# Editing a minibinder against methylated-DNA--protein-cysteine methyltransferase

Target sequence: MPAYFYESILGEICIAENNGEITNVYFPNEKLSLDMEIAEAPILKEANNQLQSYLKGQLKEFSLPLNPKGTEFMKKVWIALCEIPYGETASYKDIAEKIGSPKAARAVGLANNRNPIPIIIPCHRVIGKNGSLIGYGGGLELKKTLLSIEER

Starting binder, 71 residues: MKIELTLSELRKMSEEQQRNLLSKYGQPDEVIEIFALLEEVPESEEWLVIIEETDSKDPKEAYKITAEKLN

In silico complex, binder last:
């Protein structure tokens, strides 16, 4: 599984792909997969170009082939996350309703936190009922930063 | 070791008891799937949740959780 490290305002991130599809984004100090090979495949370079443009506030929508690994339920959640428009937010209940599992907000929240491709799959756009920031795999400071970029 | 619980039995446990049991034995993805079942499957449907030892030498993978529909 080719992967490469890139400098960013968030620190050094790692992007991984398989067969030309993005599979993972890792924040600094996250545990990396044992299957990784350090090689800058063309799709990784493109993904980083889009990611850097997003971090500068210049890109509002990613156009990358994605193949996140997970269960069918988790994939439904992640697809629904991708439908949250730039600069907007949704609740876990909103996502649960959208995927046809309206009672499953707890399971949706857990799936959101297991998102293997953060930023590109916009799990940071899910927030608490009264605007509170709740749970985020990269930490609340990172979530706040991403939301701030989108408010510009 | 093998533990079998129906969804009906699991629903009788508190949320804290459910989380403690499932997190002790299940991988995060498995735990998510069981909570999805608990939250969406109607009480008229019965499922069997199976916790069993694996052959893995990795302590993190010592157990797995699966589920199968009974009716």
């Amino acid at each position: 599984m080719p992967a490469y490290f890139y400098e960013s305002i968030l620190g050094e991130i790692c992007i991984a792909e398989n067969n030309g599809e993005i599979t993972n984004v890792y924040f600094p100090n996250e545990k990396l997969s044992l299957d990784m090979e350090i090689a800058e495949a063309p799709i990784l370079k493109e993904a980083n170009n889009q990611l850097q443009s997003y971090l500068k506030g210049q890109l509002k929508e990613f156009s990358l082939p994605l193949n996140p690994k997970g269960t069918e339920f988790m994939k439904k959640v992640w697809i629904a996350l991708c439908e949250i428009p730039y600069g907007e937010t949704a609740s876990y209940k909103d996502i649960a309703e959208k995927i046809g599992s309206p009672k499953a907000a707890r399971a949706v929240g857990l799936a959101n936190n297991r998102n293997p491709i953060p930023i590109i799959i916009p799990c940071h756009r899910v927030i608490g009922k009264n605007g509170s920031l709740i749970g985020y795999g990269g930490g609340l400071e990172l979530k706040k930063t991403l939301l701030s970029i989108e408010e510009r | 070791m093998k533990i079998e619980l129906t969804l009906s039995e699991l629903r009788k446990m508190s949320e804290e008891q459910q989380r403690n049991l499932l997190s002790k034995y299940g991988q995060p993805d498995e735990v998510i799937e069981i909570f999805a079942l608990l939250e969406e499957v109607p009480e008229s449907e019965e499922w069997l949740v199976i916790i069993e030892e694996t052959d893995s030498k990795d302590p993190k993978e010592a157990y797995k959780i699966t589920a199968e529909k009974l009716n």

The site of interest on this DNA repair protein includes the helical residues Phe73, Met74, Arg106, Ala107, Leu110, Ala111 and Arg114. Loops contribute Lys31, Gly70, Thr71 and the stretch from Gly100 to Ala104.

Every structure and binding effect here is computed, not measured. Each mutant is made from the running best and compared with it. The starting binder, our first running best, has no reliable predicted position on the target.

## E40Q

The E40Q mutant shows essentially unchanged predicted binding. The edit removes a negative charge from the binder's helix 3 while keeping the side chain's length. Neither version docks convincingly, so we have no contacts to compare.

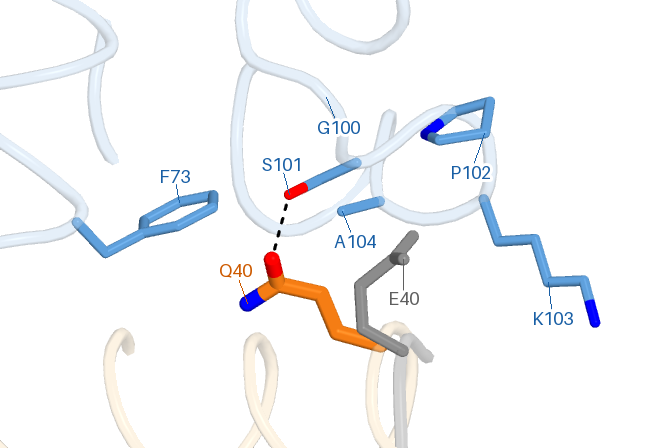
E40Q near target Phe73 and Gly100 to Ala104, with the old side chain gray, the new one orange and target residues blue. These views use one predicted model apiece and draw its polar contacts as dashes; some don't hold up in repeat predictions, and the text doesn't count them.

## E15A, D29E and I32L

For this binder, E15A, D29E and I32L together are predicted to hinder binding. They remove an acid from helix 2, lengthen one in helix 3 and shift a hydrophobic branch nearby. With the pose still uncertain, contacts cannot explain the decline.

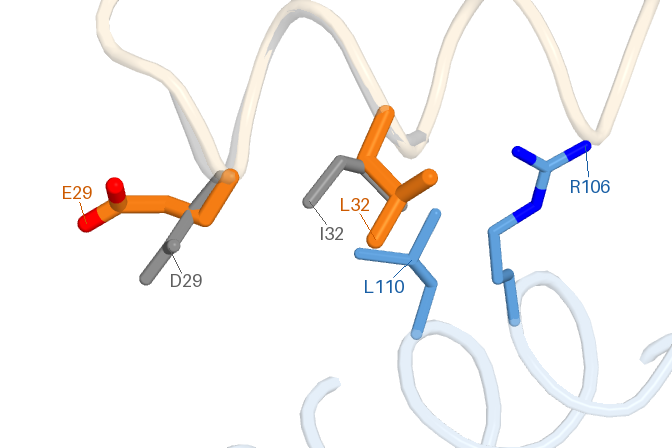
I32L and D29E with target Arg106 and Leu110, the old binder laid onto the new pose.

## I32Y

The complex bearing I32Y is likely looser than with the running best. A large aromatic ring with a hydroxyl replaces a compact aliphatic group in helix 3. The binder remains unplaced, so the cause is unclear.

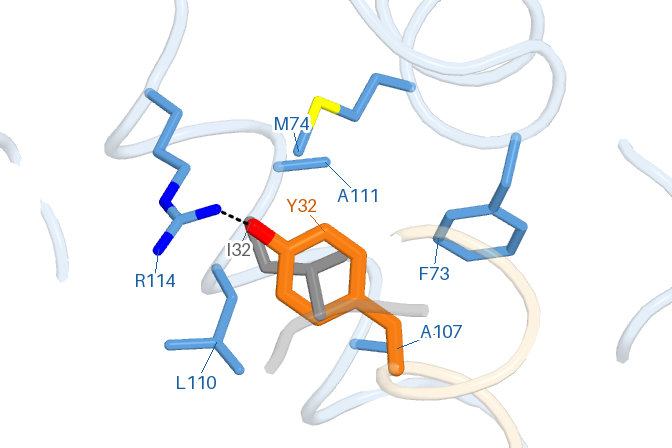
I32Y with target Phe73, Met74, Leu110 and Arg114.

## P28A, D29S and I32K

In a word, the prediction for P28A, D29S and I32K is worse. Helix 3 loses a proline and an acid, and a hydrophobic position becomes positive. No dependable pose emerges, and we keep the starting binder.

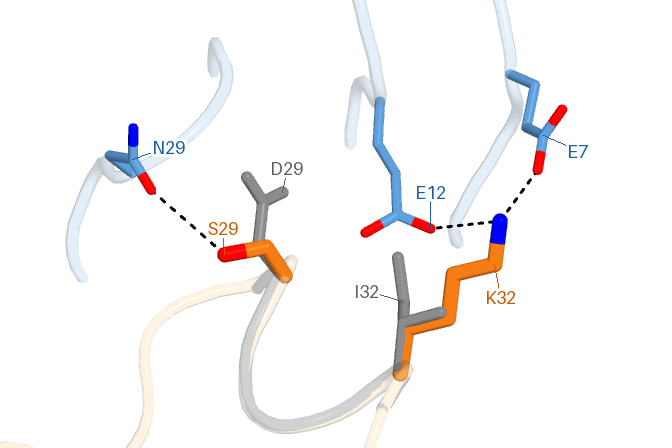
I32K and D29S with target Glu7, Glu12 and Asn29, the old binder laid onto the new pose.

## R19E, E39D and E40D

Predicted binding verdict for R19E, E39D and E40D: greatly improved. The binder now takes up a well-defined position. Its Glu19, in helix 2, and Asp39, in helix 3, both form salt bridges with target Arg106. Binder Asp40 rests against target Ser101 and Lys103 and hydrogen bonds to the Lys103 backbone.

Acids plausibly suit this positive patch, which could have repelled the binder's old Arg19. We cannot divide the credit among the edits, and all three enter the new running best.

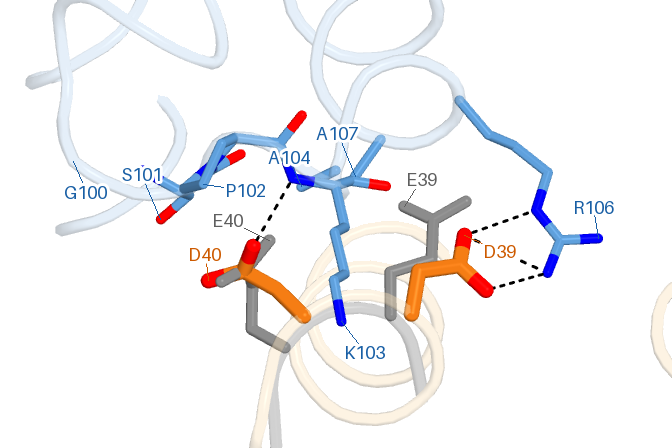
E40D and E39D with target Ser101, Lys103 and Arg106.

## Q18I

The Q18I mutant shows sharply reduced predicted binding. Gln18, in the binder's helix 2, hydrogen bonds to target Arg106, which an isoleucine side chain cannot do. The defined pose disappears, suggesting that this polar contact helps anchor the binder.

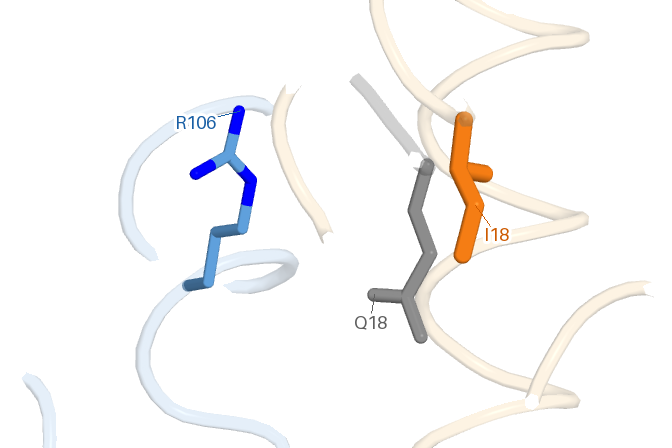
Q18I with target Arg106.

## D29E, D40E and E68I

Together, D29E, D40E and E68I are predicted to hinder binding severely, and docking becomes uncertain. In the running best, Asp29 touches target Met74 and pairs with Arg114, while Asp40 holds the target's Lys103 backbone. Binder Glu68, in strand 3, has no lasting contact. Lengthening either aspartate might misplace its carboxylate, but neither edit is isolated.

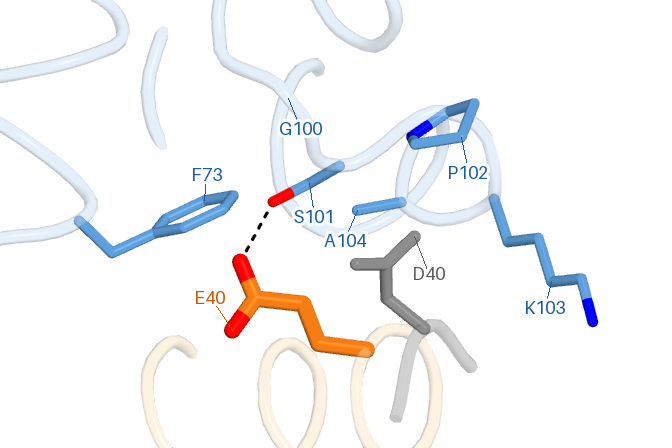
D40E with target Phe73 and Gly100 to Ala104.

## L21F, I32Y and D40E

With L21F, I32Y and D40E, the complex is likely far looser than with the running best, and the pose is lost. Binder Leu21 makes no consistent target contact, but Ile32 nestles among target Phe73, Met74, Leu110, Ala111 and Arg114. Tyrosine may crowd that patch, although the longer acid at binder position 40 could also be responsible.

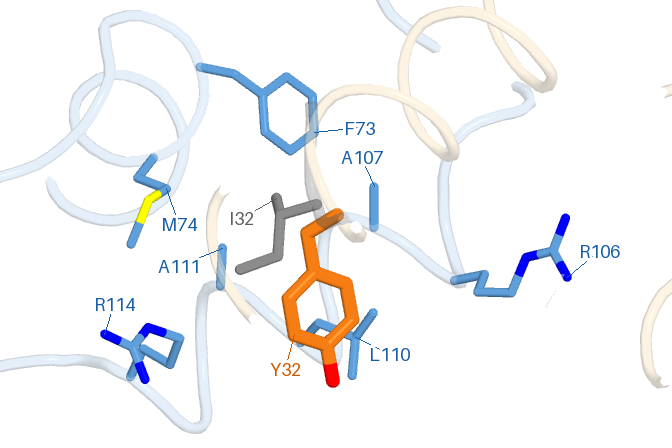
I32Y with target Phe73, Met74, Leu110 and Arg114, the mutant laid onto the earlier design's pose.

## E15K, E33D and A36I

The predicted effect of E15K, E33D and A36I sums up as much worse, with no settled pose. Beforehand, binder Glu15 grazes target Arg106, Glu33 hydrogen bonds to target Thr71, and Ala36 lies against target Phe73. A lysine near the arginine or extra bulk against the ring could each be costly, but this mutant cannot separate the edits.

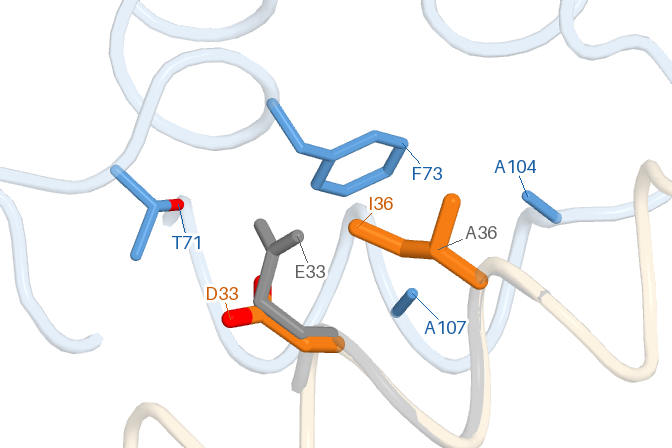
A36I and E33D with target Thr71, Phe73 and Ala107, the mutant laid onto the earlier design's pose.

## E33N

Computed binding verdict for E33N: greatly worsened. Binder Glu33 touches and hydrogen bonds to target Thr71, whereas the Asn33 version has no trustworthy pose. Asparagine is both shorter and uncharged, and its amide is generally a weaker hydrogen bond acceptor than a carboxylate.

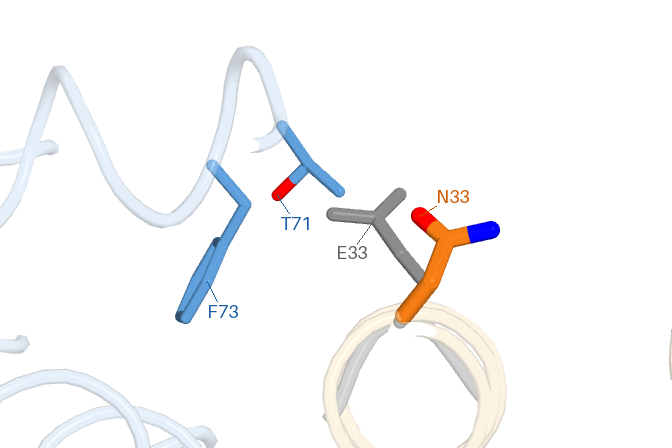
E33N with target Thr71 and Phe73.

## F35L

The F35L mutant shows improved predicted binding and becomes the running best. Phe35, in the binder's helix 3, touches target Arg106 and Leu110, while leucine keeps only the Arg106 contact. Elsewhere, binder Glu15 gains packing and a backbone hydrogen bond with Arg106, Asp29 reaches target Thr71, and Asp40 loses its packing against target Lys103. The smaller side chain may let the binder settle better around the arginine.

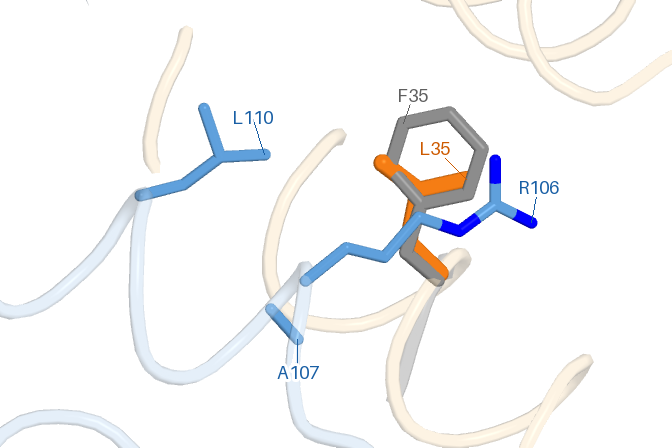
F35L with target Arg106, Ala107 and Leu110.

## E33D

For this binder, E33D is predicted to help binding, and we carry it forward. Asp33 keeps the packing and hydrogen bond with target Thr71, while binder Asp29 loses its touch on that residue. The contacts do not explain the gain, though a shorter acid may have less flexibility to give up on binding.

Compare the similarly sized asparagine: the charge appears to matter here. Note also that this edit was part of an unfavorable combination earlier, before F35L. A group's result need not apply to each member.

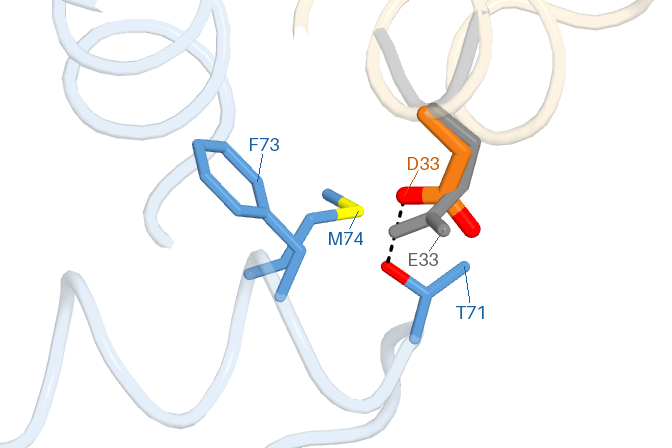
E33D with target Thr71, Phe73 and Met74.

## A36F

The complex bearing A36F is likely much looser than with the running best. Binder Ala36 sits against target Phe73, and putting a ring there leaves no clear pose. We infer that the gap fits a methyl group but has little room for more.

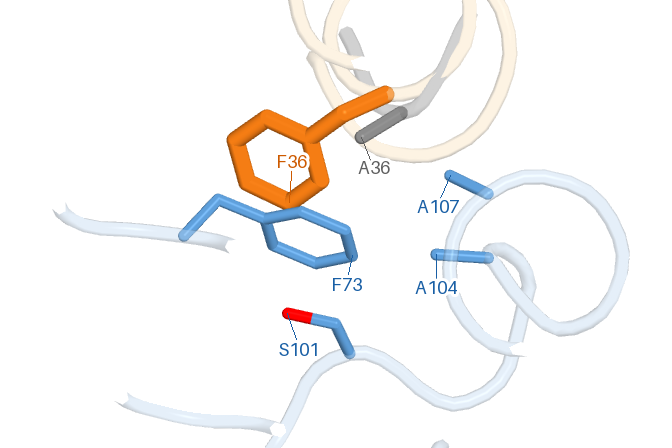
A36F with target Phe73, Ser101, Ala104 and Ala107.

## E19F

In a word, the prediction for E19F is neutral. Binder Glu19 packs and forms a salt bridge with target Arg106, whereas Phe19 leans on target Leu110 instead. Hydrophobic contact may offset the lost charge pair, so that salt bridge looks replaceable. The running best keeps Glu19.

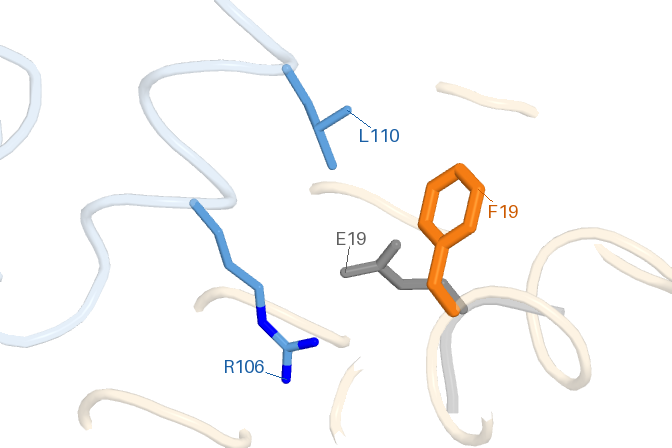
E19F with target Arg106 and Leu110.

## I32T

Predicted binding verdict for I32T: much worsened, although the binder still docks. Thr32 retains contact with target Phe73 and Leu110 and picks up Ala107, but loses Met74, Ala111 and Arg114. A smaller, polar side chain probably fills this largely hydrophobic patch poorly.

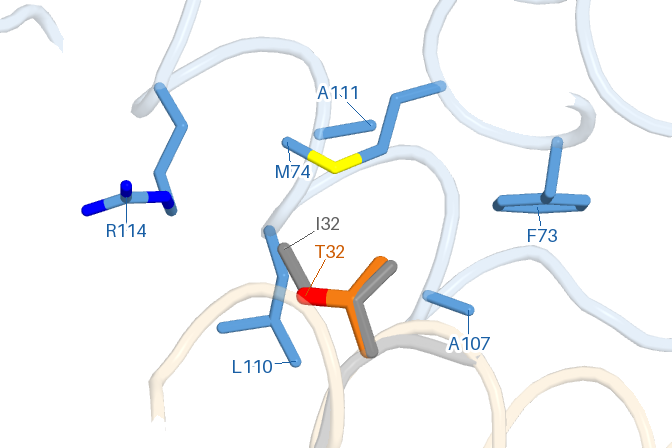
I32T with target Phe73, Met74, Ala107, Leu110, Ala111 and Arg114.

## D39K

The D39K mutant shows greatly reduced predicted binding and no stable placement. The edit reverses the charge of a binder residue that forms a salt bridge with target Arg106. Attraction presumably turns into repulsion.

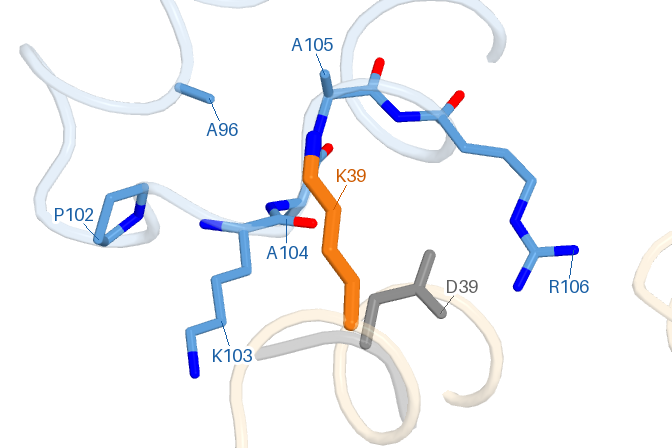
D39K with target Lys103 and Arg106, the mutant laid onto the earlier design's pose.

## Q18D, A36L and D40E

Together, Q18D, A36L and D40E are predicted to hinder binding badly, and the pose dissolves. They alter the binder's hydrogen bond partner for target Arg106, its close fit against Phe73, and its grip on the Lys103 backbone. Crowding by Leu36 would agree with the A36F result, but any of the edits could contribute.

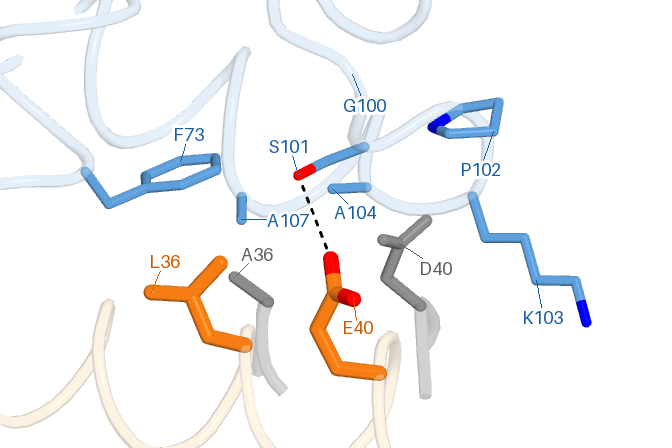
D40E and A36L with target Phe73, Ser101, Lys103 and Ala107.

## E15F, I32V and L35A

With E15F, I32V and L35A, the complex is likely far looser than with the running best, and its geometry is uncertain. Binder Glu15 and Leu35 had flanked target Arg106, and Ile32 had filled the patch around Phe73 and Leu110. Valine and alanine may leave gaps, while the new ring may disturb the arginine.

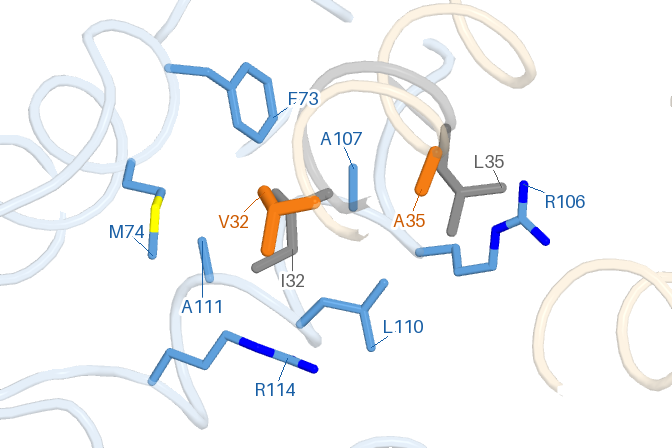
I32V and L35A with target Phe73, Met74, Arg106 and Leu110.

## L38F

The predicted effect of L38F sums up as much worse. At this position in the binder's helix 3, both leucine and phenylalanine merely brush target Arg106, so the contacts offer no explanation. The larger ring might disturb the binder's own packing.

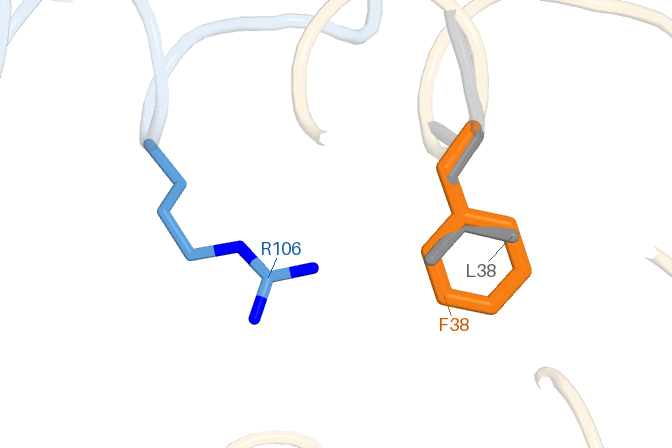
L38F with target Arg106.

## The resulting binder

The best design overall carries R19E, E33D, F35L, E39D and E40D. It has a well-defined modelled interface and far better predicted binding than the start.

Final sequence: MKIELTLSELRKMSEEQQENLLSKYGQPDEVIDILALLDDVPESEEWLVIIEETDSKDPKEAYKITAEKLN

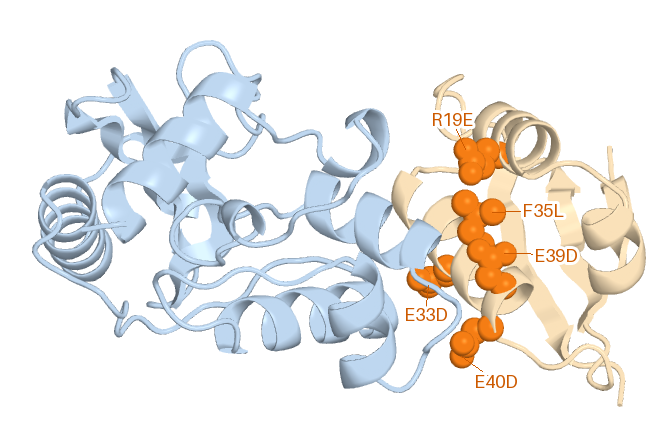
The whole final complex, with the target pale blue, the binder pale orange and side chains that differ from the start as orange spheres.

## What this target wants from a binder

The predictions favor surrounding target Arg106 with an acid at binder position 39, a hydrogen-bonding Gln18, and Leu35 in preference to phenylalanine. Binder Glu15 and Glu19 also meet the arginine, though phenylalanine serves about as well at 19.

On the hydrophobic patch, they favor Ile32 among target Phe73, Met74 and Leu110, with a small Ala36 against Phe73. Around it, they favor short acids: Asp33 at target Thr71, Asp29 at Arg114 and Asp40 at the Lys103 backbone. The last two preferences are less certain, because those aspartates are changed only alongside other edits. Binder Lys60 remains near the like-charged target Lys31, with untested effect.

The computed results argue against a positive charge at binder position 39, a hydrophobic replacement for Gln18, a neutral amide at 33, a small polar residue at 32, and aromatic bulk at 32, 36 or 38.